# Side-chain swaps in a nanobody designed against protein SRC2

The target is protein SRC2 from rosids, possibly a single domain of it: MEQRTLKLKLISAKDLKDVNFISKMDVYAVVSLQGDDSHGKQKTKTKVAKDCGTHPTWNFPMKFTLDELLLNRLSLEFKLVCDRSLGDKDIGQVVVPVKELFDSVAAAAADPNSMKFIAYQVRKPSGKPKGELHFSYKFGDKVPFPVTAARREGL

The starting nanobody, numbered sequentially along its chain: QVQLQESGGGLVQPGGSLRLSCAASGRASDNYEDGWFRQAPGKGREFVASIFYDDGDTDYTDSVKGRFTISRDNAKNTMYLQMNNLKPEDTATYYCARKVIRTGKDSDDSKIHWGQGTQVTVSS

The two are predicted to dock like this:
Amino acid sequence: MEQRTLKLKLISAKDLKDVNFISKMDVYAVVSLQGDDSHGKQKTKTKVAKDCGTHPTWNFPMKFTLDELLLNRLSLEFKLVCDRSLGDKDIGQVVVPVKELFDSVAAAAADPNSMKFIAYQVRKPSGKPKGELHFSYKFGDKVPFPVTAARREGL
Amino acid sequence: QVQLQESGGGLVQPGGSLRLSCAASGRASDNYEDGWFRQAPGKGREFVASIFYDDGDTDYTDSVKGRFTISRDNAKNTMYLQMNNLKPEDTATYYCARKVIRTGKDSDDSKIHWGQGTQVTVSS
């Protein structure tokens, strides 16, 4: 089995749906790796961007460990949530296939030591578009899987 | 400037229905949310319902879910609140509001425009 680290910085969003009528929104994001539910969950919650309205900024670093065998099945889910005392409310989400991020870096012939910046359209719970999510990311090197030499010699 | 005019309030028996209207005039915008608020005597103004301009997304306070319906007629620039199965605790002055969001480069700015209110009284 080969593993690869995905390093991601969730930078900001803009032009979100305003789910608060009177007060400015306080907004956080929940970012989760989907597509490998049988081997554990990888989920990260950002700090709350207080009083940000429709333009939260987090600059929040996070990491995910990817199973290379599952690369075509993996996706990142970014849920944007308004923090409210009477109960949190969903603002929208972005779902990104991990293979799309991987192919985008490969096509650009990018410096492997630098982060790639990208923006995705936010989808409201209705499915309609409103706002953009901005993040940067890079893939780490593959971690070679140890091979048991005694078994290999017996074959 | 946006100007808002409510109508359709009145006196009704418990279990009855009313339809509130809010006609908007003034400058068009494509980034706003319309809503209804209410205020009973001696209480703060409370959120009732809202509808988003571009997709018709709605939200309701828990006490009115299933009984009240917000809708919008874009051709008439008018929103409505259909109130069914009215209860004495729905008695209040009802205000329509429009929140207009002006998006800047790195921030937003918003302004709330209020109507003058219409009285709804639910009593036997």

All structures and changes in binding here are computed predictions, with nothing measured at the bench.

## Step 1: Aspartate in place of Asn31, valine in place of Asp55, tyrosines in place of Lys99 and Ser107

Predicted affinity decreases sharply, so the starting sequence stays as the working design. Before the swaps, Lys99 in CDR3 forms a salt bridge with target Asp18, hydrogen-bonds to the backbone of target Asn20 and Phe21, and rests against that phenylalanine. Asp55 in CDR2 pairs with target Lys124 and makes a backbone hydrogen bond to target Lys128, while Asn31 and Ser107 only graze the target.

The variant cannot be placed reliably. Losing the two charged side chains is a plausible cause, though the swaps are not tested separately here.

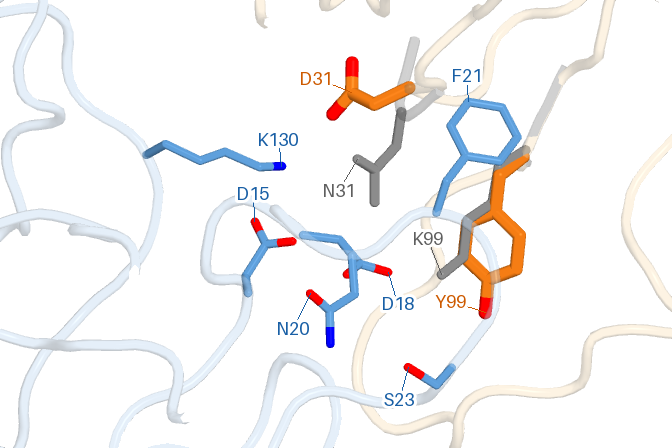
Tyr99 and Asp31 overlaid on the earlier pose near target Asp18, Phe21 and Lys130, with old side chains gray, new ones orange and target residues blue. Here and below, any dashes link polar atoms that lie close in one sampled model; the text counts only contacts that most of the models share.

## Step 2: Glutamine in place of Asp57, methionine in place of Asp108

This pair is predicted to be harmful and is dropped. Asp57 in CDR2 has a salt bridge to target Lys17, and Asp108 in CDR3 a hydrogen bond to target Thr54. With no dependable pose for the variant, it is unclear what the neutral replacements do or which is responsible.

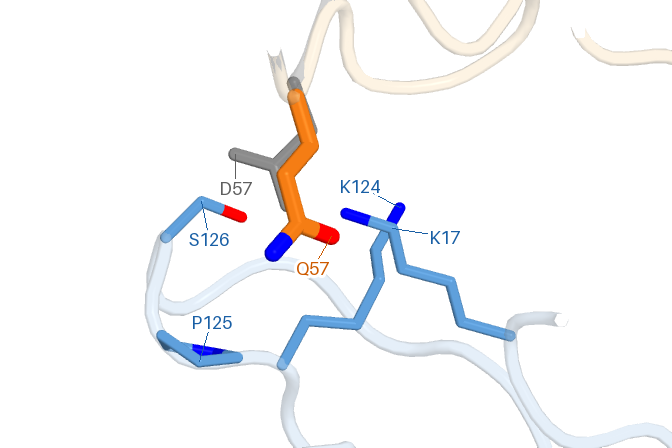
Glutamine in place of Asp57, overlaid on the earlier pose near target Lys17 and Lys124.

## Step 3: Aspartates in place of Asn31 and Phe52

Computed binding goes up, and both swaps enter the working design. Phe52 in CDR2 lies against target Lys17 and Lys130, whereas Asp52 forms a salt bridge with Lys17. A carboxylate probably suits this lysine-rich surface better than an aromatic ring. Asp31 in CDR1 has no consistent contact, but a contribution cannot be excluded.

The nanobody also shifts. Its Asp54 gains a salt bridge and a backbone hydrogen bond to target Lys128, while its Asp55 loses the backbone bond to that lysine and its Asp59 lets go of target Lys89.

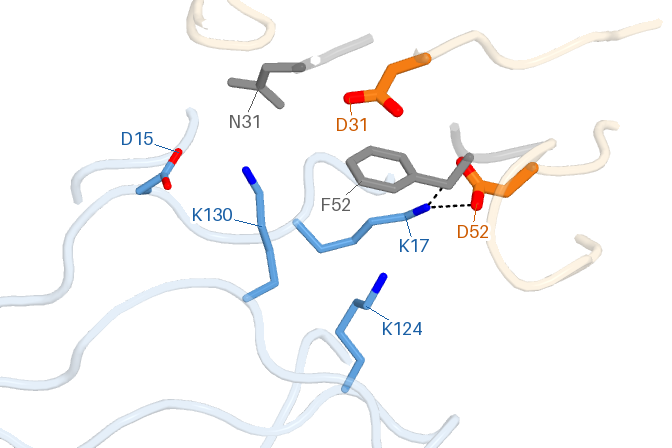
Aspartates in place of Phe52 and Asn31, with target Asp15, Lys17, Lys124 and Lys130.

## Step 4: Asparagines in place of Ser50 and Ser107

The variant is expected to be a weaker binder, so both serines stay. Position 50 in CDR2 touches target Phe21 either way. In CDR3, Ser107 now hydrogen-bonds to target Asp18, but Asn107 merely brushes target Lys24. CDR2 also loses polar contacts with target Lys89, Ser126 and Lys128, so the cost may be spread across the interface.

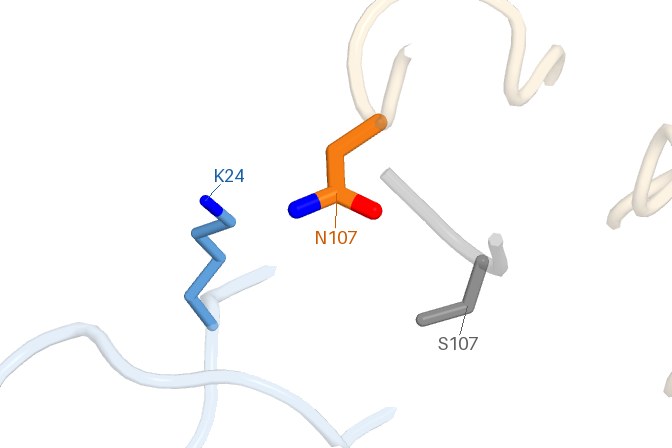
Asparagine in place of Ser107 near target Lys24, with the old binder overlaid on the new pose.

## Step 5: Tryptophan in place of Glu33, glutamate in place of Asp34, glutamine in place of Asp57, phenylalanine in place of Ala97

Together these are computed to be strongly unfavorable, and none is kept. Glu33 in CDR1 and Ala97 in CDR3 both sit against target Phe21, with the binder's Asp34 at the fringe, and Asp57 now pairs with target Lys89. The variant finds no convincing pose. Two large rings could fill the space that Phe21 needs, although the other swaps may matter too.

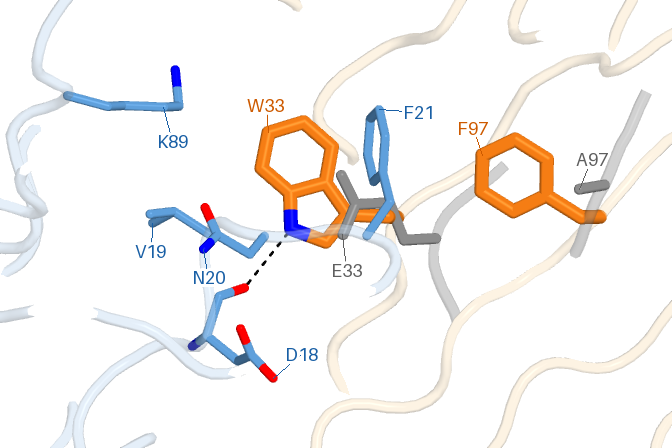
Tryptophan in place of Glu33 and phenylalanine in place of Ala97, with target Asp18 through Phe21 and Lys89.

## Step 6: Valine in place of Lys99

Computed binding goes down steeply, and Lys99 stays. Lysine offers a long hydrocarbon stem to target Phe21 and a charged tip suited to target Asp18 and the loop backbone beside it. Valine is short and branched, and its side chain cannot donate hydrogen bonds. This swap alone leaves the pose unresolved, suggesting that the lysine is an anchor.

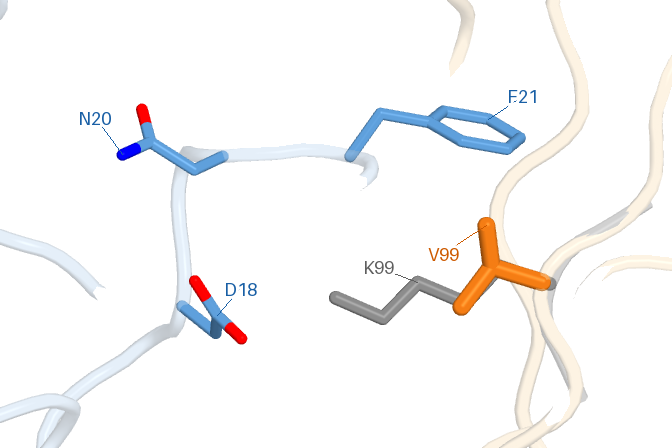
Valine in place of Lys99, overlaid on the earlier pose with target Asp18, Asn20 and Phe21.

## Step 7: Tryptophan in place of Asp55

The swap is predicted to be very harmful and is discarded. Asp55 nestles against a target loop, forming a salt bridge with its Lys124, hydrogen-bonding to its Ser126 and touching its Lys128. No trustworthy pose emerges with tryptophan, whose bulky, uncharged ring is probably a poor match for this polar spot.

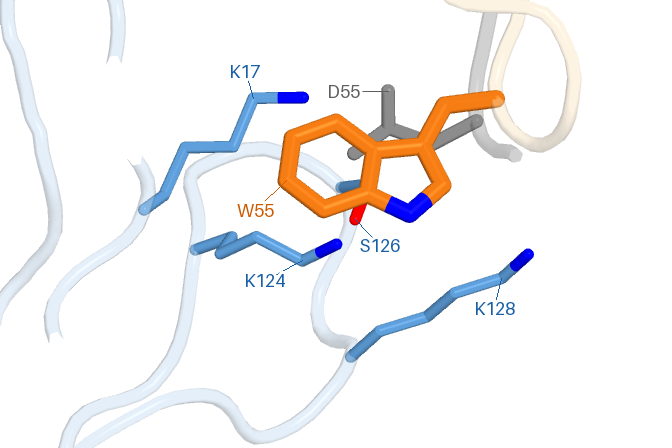
Tryptophan in place of Asp55, overlaid on the earlier pose near target Lys124, Ser126 and Lys128.

## Step 8: Aspartate in place of Glu33

Predicted affinity is essentially unchanged, and the working design keeps Glu33. The shorter acid still touches target Phe21 and adds a salt bridge to target Lys17, but the binder's Thr58 loses a backbone hydrogen bond to target Lys89. The gain and loss may cancel.

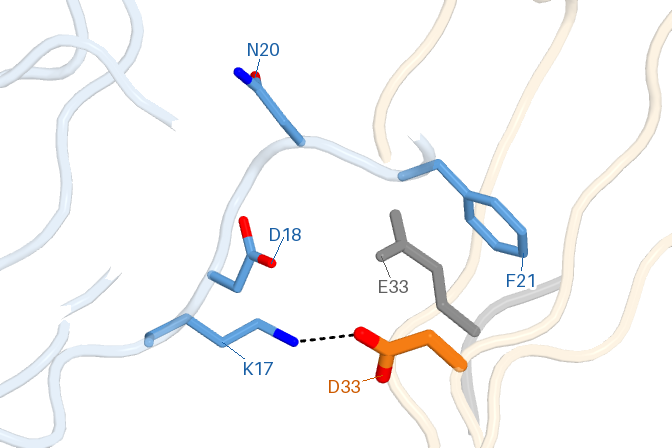
Aspartate in place of Glu33, with target Lys17 and Phe21.

## Step 9: Tyrosine in place of Ser29, leucine in place of Glu33, methionine in place of Thr103, threonine in place of Asp108

This combination is expected to be a stronger binder and becomes the working design. Leu33 keeps the contact with target Phe21 and reaches target Val19, giving those hydrophobic residues a nonpolar neighbor. Thr108 has no lasting contact, but removes a negative charge close to target Asp18. Tyr29 in CDR1 finds no regular partner, and Met103 in CDR3 only skims target Lys130.

Elsewhere, the binder's Asp31 gains salt bridges to target Lys17 and Lys124, and its Asp52 to target Lys89. Its Asp55 loses bonds to target Lys124 and Ser126, and its Asp54 the backbone bond to target Lys128. Better packing, less repulsion and the new pairings could all contribute.

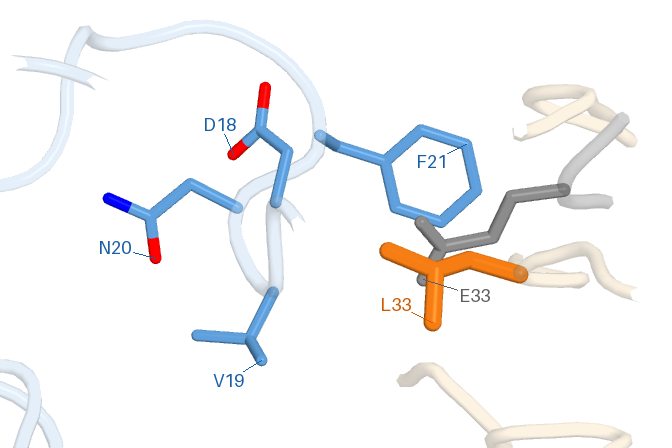
Leucine in place of Glu33, with target Val19 and Phe21.

## Step 10: Arginine in place of Asp31, leucine in place of Gly35

Predicted affinity decreases greatly, and neither CDR1 swap is carried forward. Arginine puts a positive charge where Asp31 pairs with target Lys17 and Lys124. Leucine adds bulk where Gly35 lies just within reach of target Phe21. Repulsion and crowding are both reasonable guesses, but the variant's placement is too uncertain to tell.

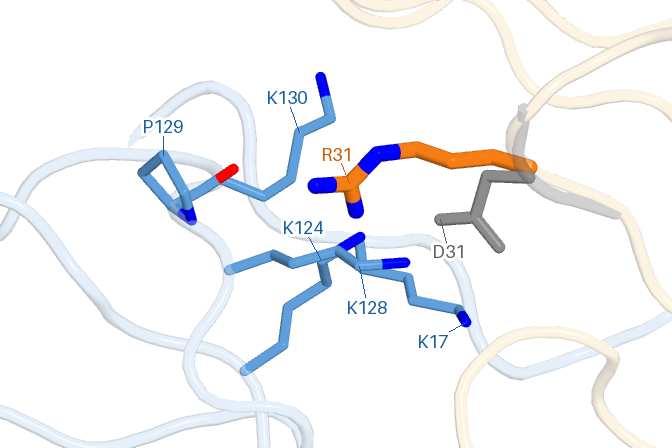
Arginine in place of Asp31, overlaid on the earlier pose near target Lys17 and Lys124.

## Step 11: Glycine in place of Asp106

This swap is predicted to be harmless, but brings no clear gain and is not adopted. Asp106 in CDR3 has only glancing contact with target Thr54 and His55, as Gly106 does with target Asp15. The position appears peripheral.

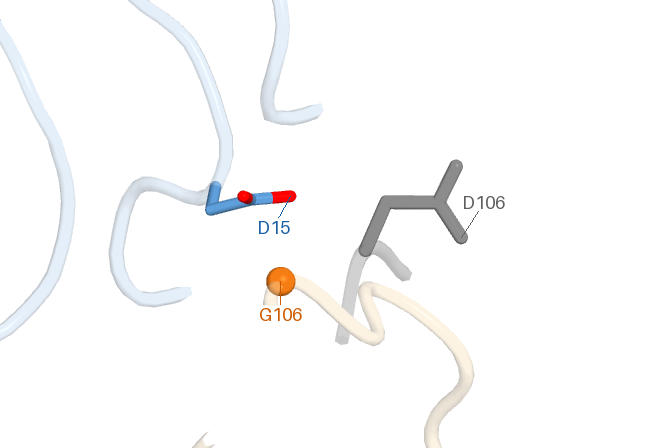
Glycine in place of Asp106 near target Asp15, with the old binder overlaid on the new pose.

## Step 12: Serine in place of Asp57

Serine is computed to be favorable and joins the working design. Asp57 leans on Lys89, in a target strand, and forms a salt bridge with it, whereas Ser57 makes a hydrogen bond to it. That trade does not obviously explain the gain. With several other aspartates in CDR2, a negative charge here may be unnecessary.

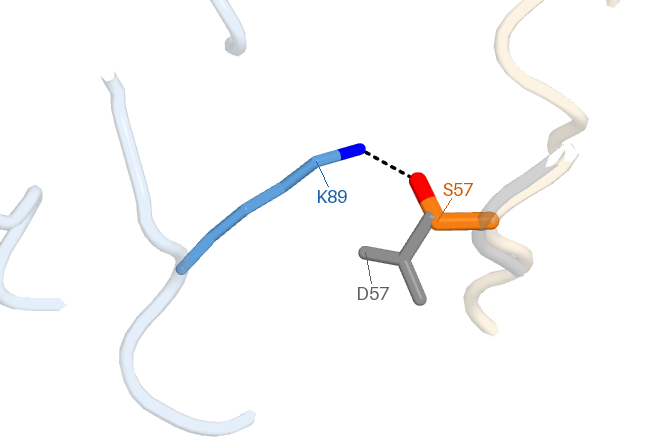
Serine in place of Asp57, with target Lys89.

## Step 13: Alanine in place of Asp34, tyrosines in place of Lys99 and Met103, glutamine in place of Asp106

The result is expected to be a much weaker binder and is set aside. Tyr99 lies along target Asp18, Asn20 and Phe21 and hydrogen-bonds to Asp18, but lacks the lysine's salt bridge and backbone bonds. The other swapped positions have little or no contact before or after.

Neighboring contacts rearrange too: target Lys17 switches from the binder's Asp31 to its Asp54, and the binder's Ala97 parts from target Phe21. Given step 6, losing Lys99 is the likeliest cause.

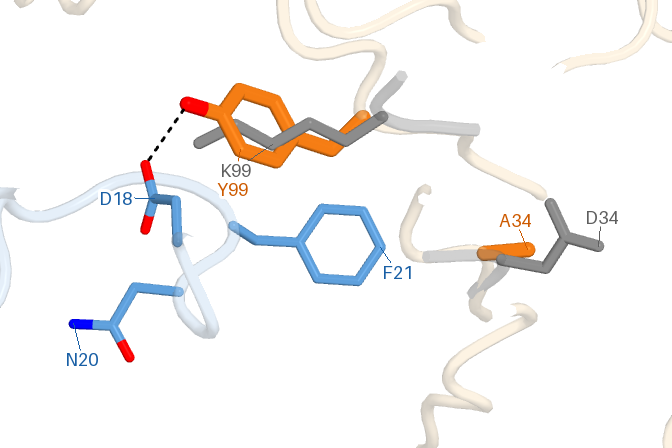
Tyrosine in place of Lys99 and alanine in place of Asp34, with target Asp18, Asn20 and Phe21.

## Step 14: Asparagine in place of Asp31, leucine in place of Gly104

Computed binding goes down, leaving the working design as it is. Asparagine has nearly the shape of aspartate without the charge, and position 31 loses its salt bridges to target Lys17 and Lys124. The binder's Asp55 picks up Lys17, apparently without making up the difference. In CDR3, Leu104 loses the glycine's faint contacts with target Asp15 and Lys130 and may also restrict the loop.

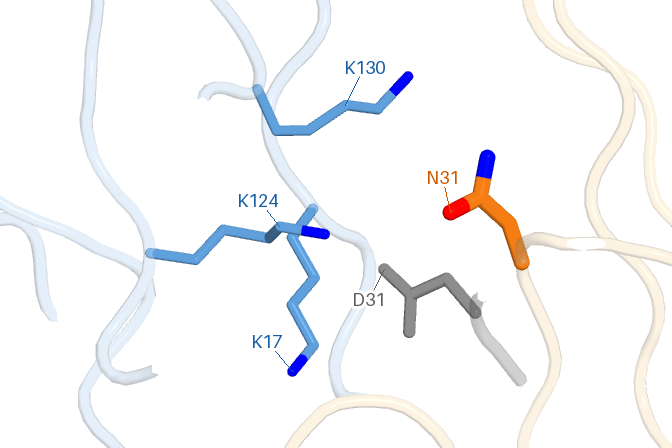
Asparagine in place of Asp31, with target Lys17, Lys124 and Lys130.

## Step 15: Arginine in place of Ser57

Predicted affinity increases, and Arg57 is carried forward. Where serine hydrogen-bonds to target Lys89, arginine lies against that lysine and hydrogen-bonds to the backbone of target Asp90. The longer reach seems to outweigh both the closeness of two positive charges and the lost contact between the binder's Leu33 and target Val19.

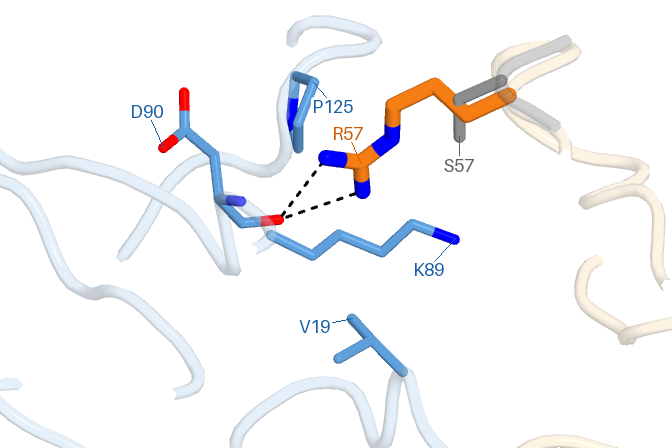
Arginine in place of Ser57, with target Lys89 and Asp90.

## Step 16: Glycine in place of Ala97

Computed binding stays about level, so alanine remains. Removing its methyl group reduces the packing against target Phe21 to a light touch, which suggests that this contact contributes little.

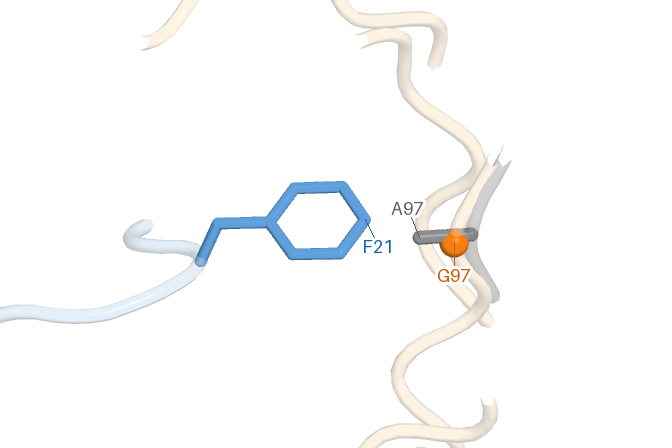
Glycine in place of Ala97, with target Phe21.

## Step 17: Proline in place of Asp31, isoleucine in place of Leu33

These swaps are computed to be unfavorable and are not kept. Ile33 meets target Phe21 as leucine does, but Pro31 gives up the salt bridges to target Lys17 and Lys124. The pose shifts, and the binder's Tyr32 comes against target Asp18. Lost charge would fit step 14, though proline's rigidity or isoleucine's branching could also reshape CDR1.

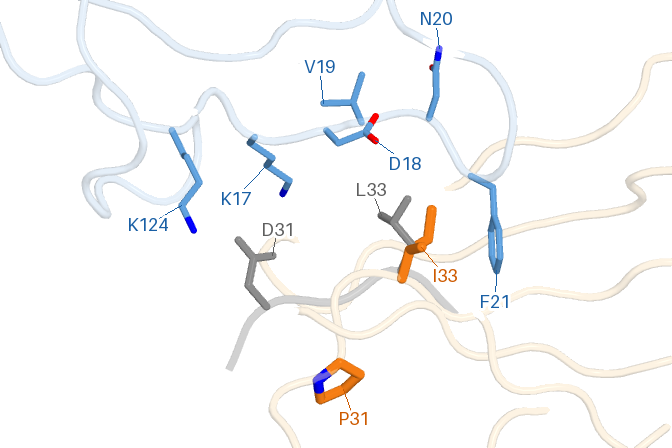
Proline in place of Asp31 and isoleucine in place of Leu33, with target Lys17, Phe21 and Lys124.

## What SRC2 wants from a binder

The best design is the one from step 15: QVQLQESGGGLVQPGGSLRLSCAASGRAYDDYLDGWFRQAPGKGREFVASIDYDDGRTDYTDSVKGRFTISRDNAKNTMYLQMNNLKPEDTATYYCARKVIRMGKDSTDSKIHWGQGTQVTVSS

It carries Tyr29, Asp31, Leu33, Asp52, Arg57, Met103 and Thr108. Its interface is modelled with confidence, and its predicted binding is far stronger than at the start.

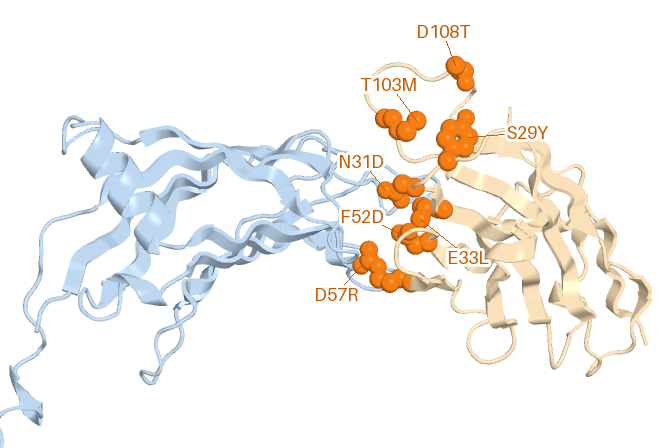
The final complex, with the target pale blue, the binder pale orange and side chains that differ from the start as orange spheres.

The predictions favor lysine at binder position 99, engaging target Asp18 and the adjoining backbone. They also favor a largely nonpolar pocket for target Phe21, lined by the binder's Leu33, Phe37, Ser50, Ala97 and Ile112. In the framework, Phe37 also covers target Ile22, and Phe47 meets target Leu86.

Around this core, the predictions favor acids facing the target's basic residues. The binder's Asp31 pairs with target Lys17 and Lys124, Asp52 with target Lys17, Asp54 with target Lys124 and Lys128, and Asp59 with target Arg84 and Lys89. Binder position 57 is the exception, where an arginine that reaches the target backbone is preferred to serine or aspartate.

The clearest predicted liabilities in the binder are replacing Lys99 and putting tryptophan at position 55. Combined swaps also argue, less directly, against removing the charge at position 31 or crowding target Phe21 with large side chains.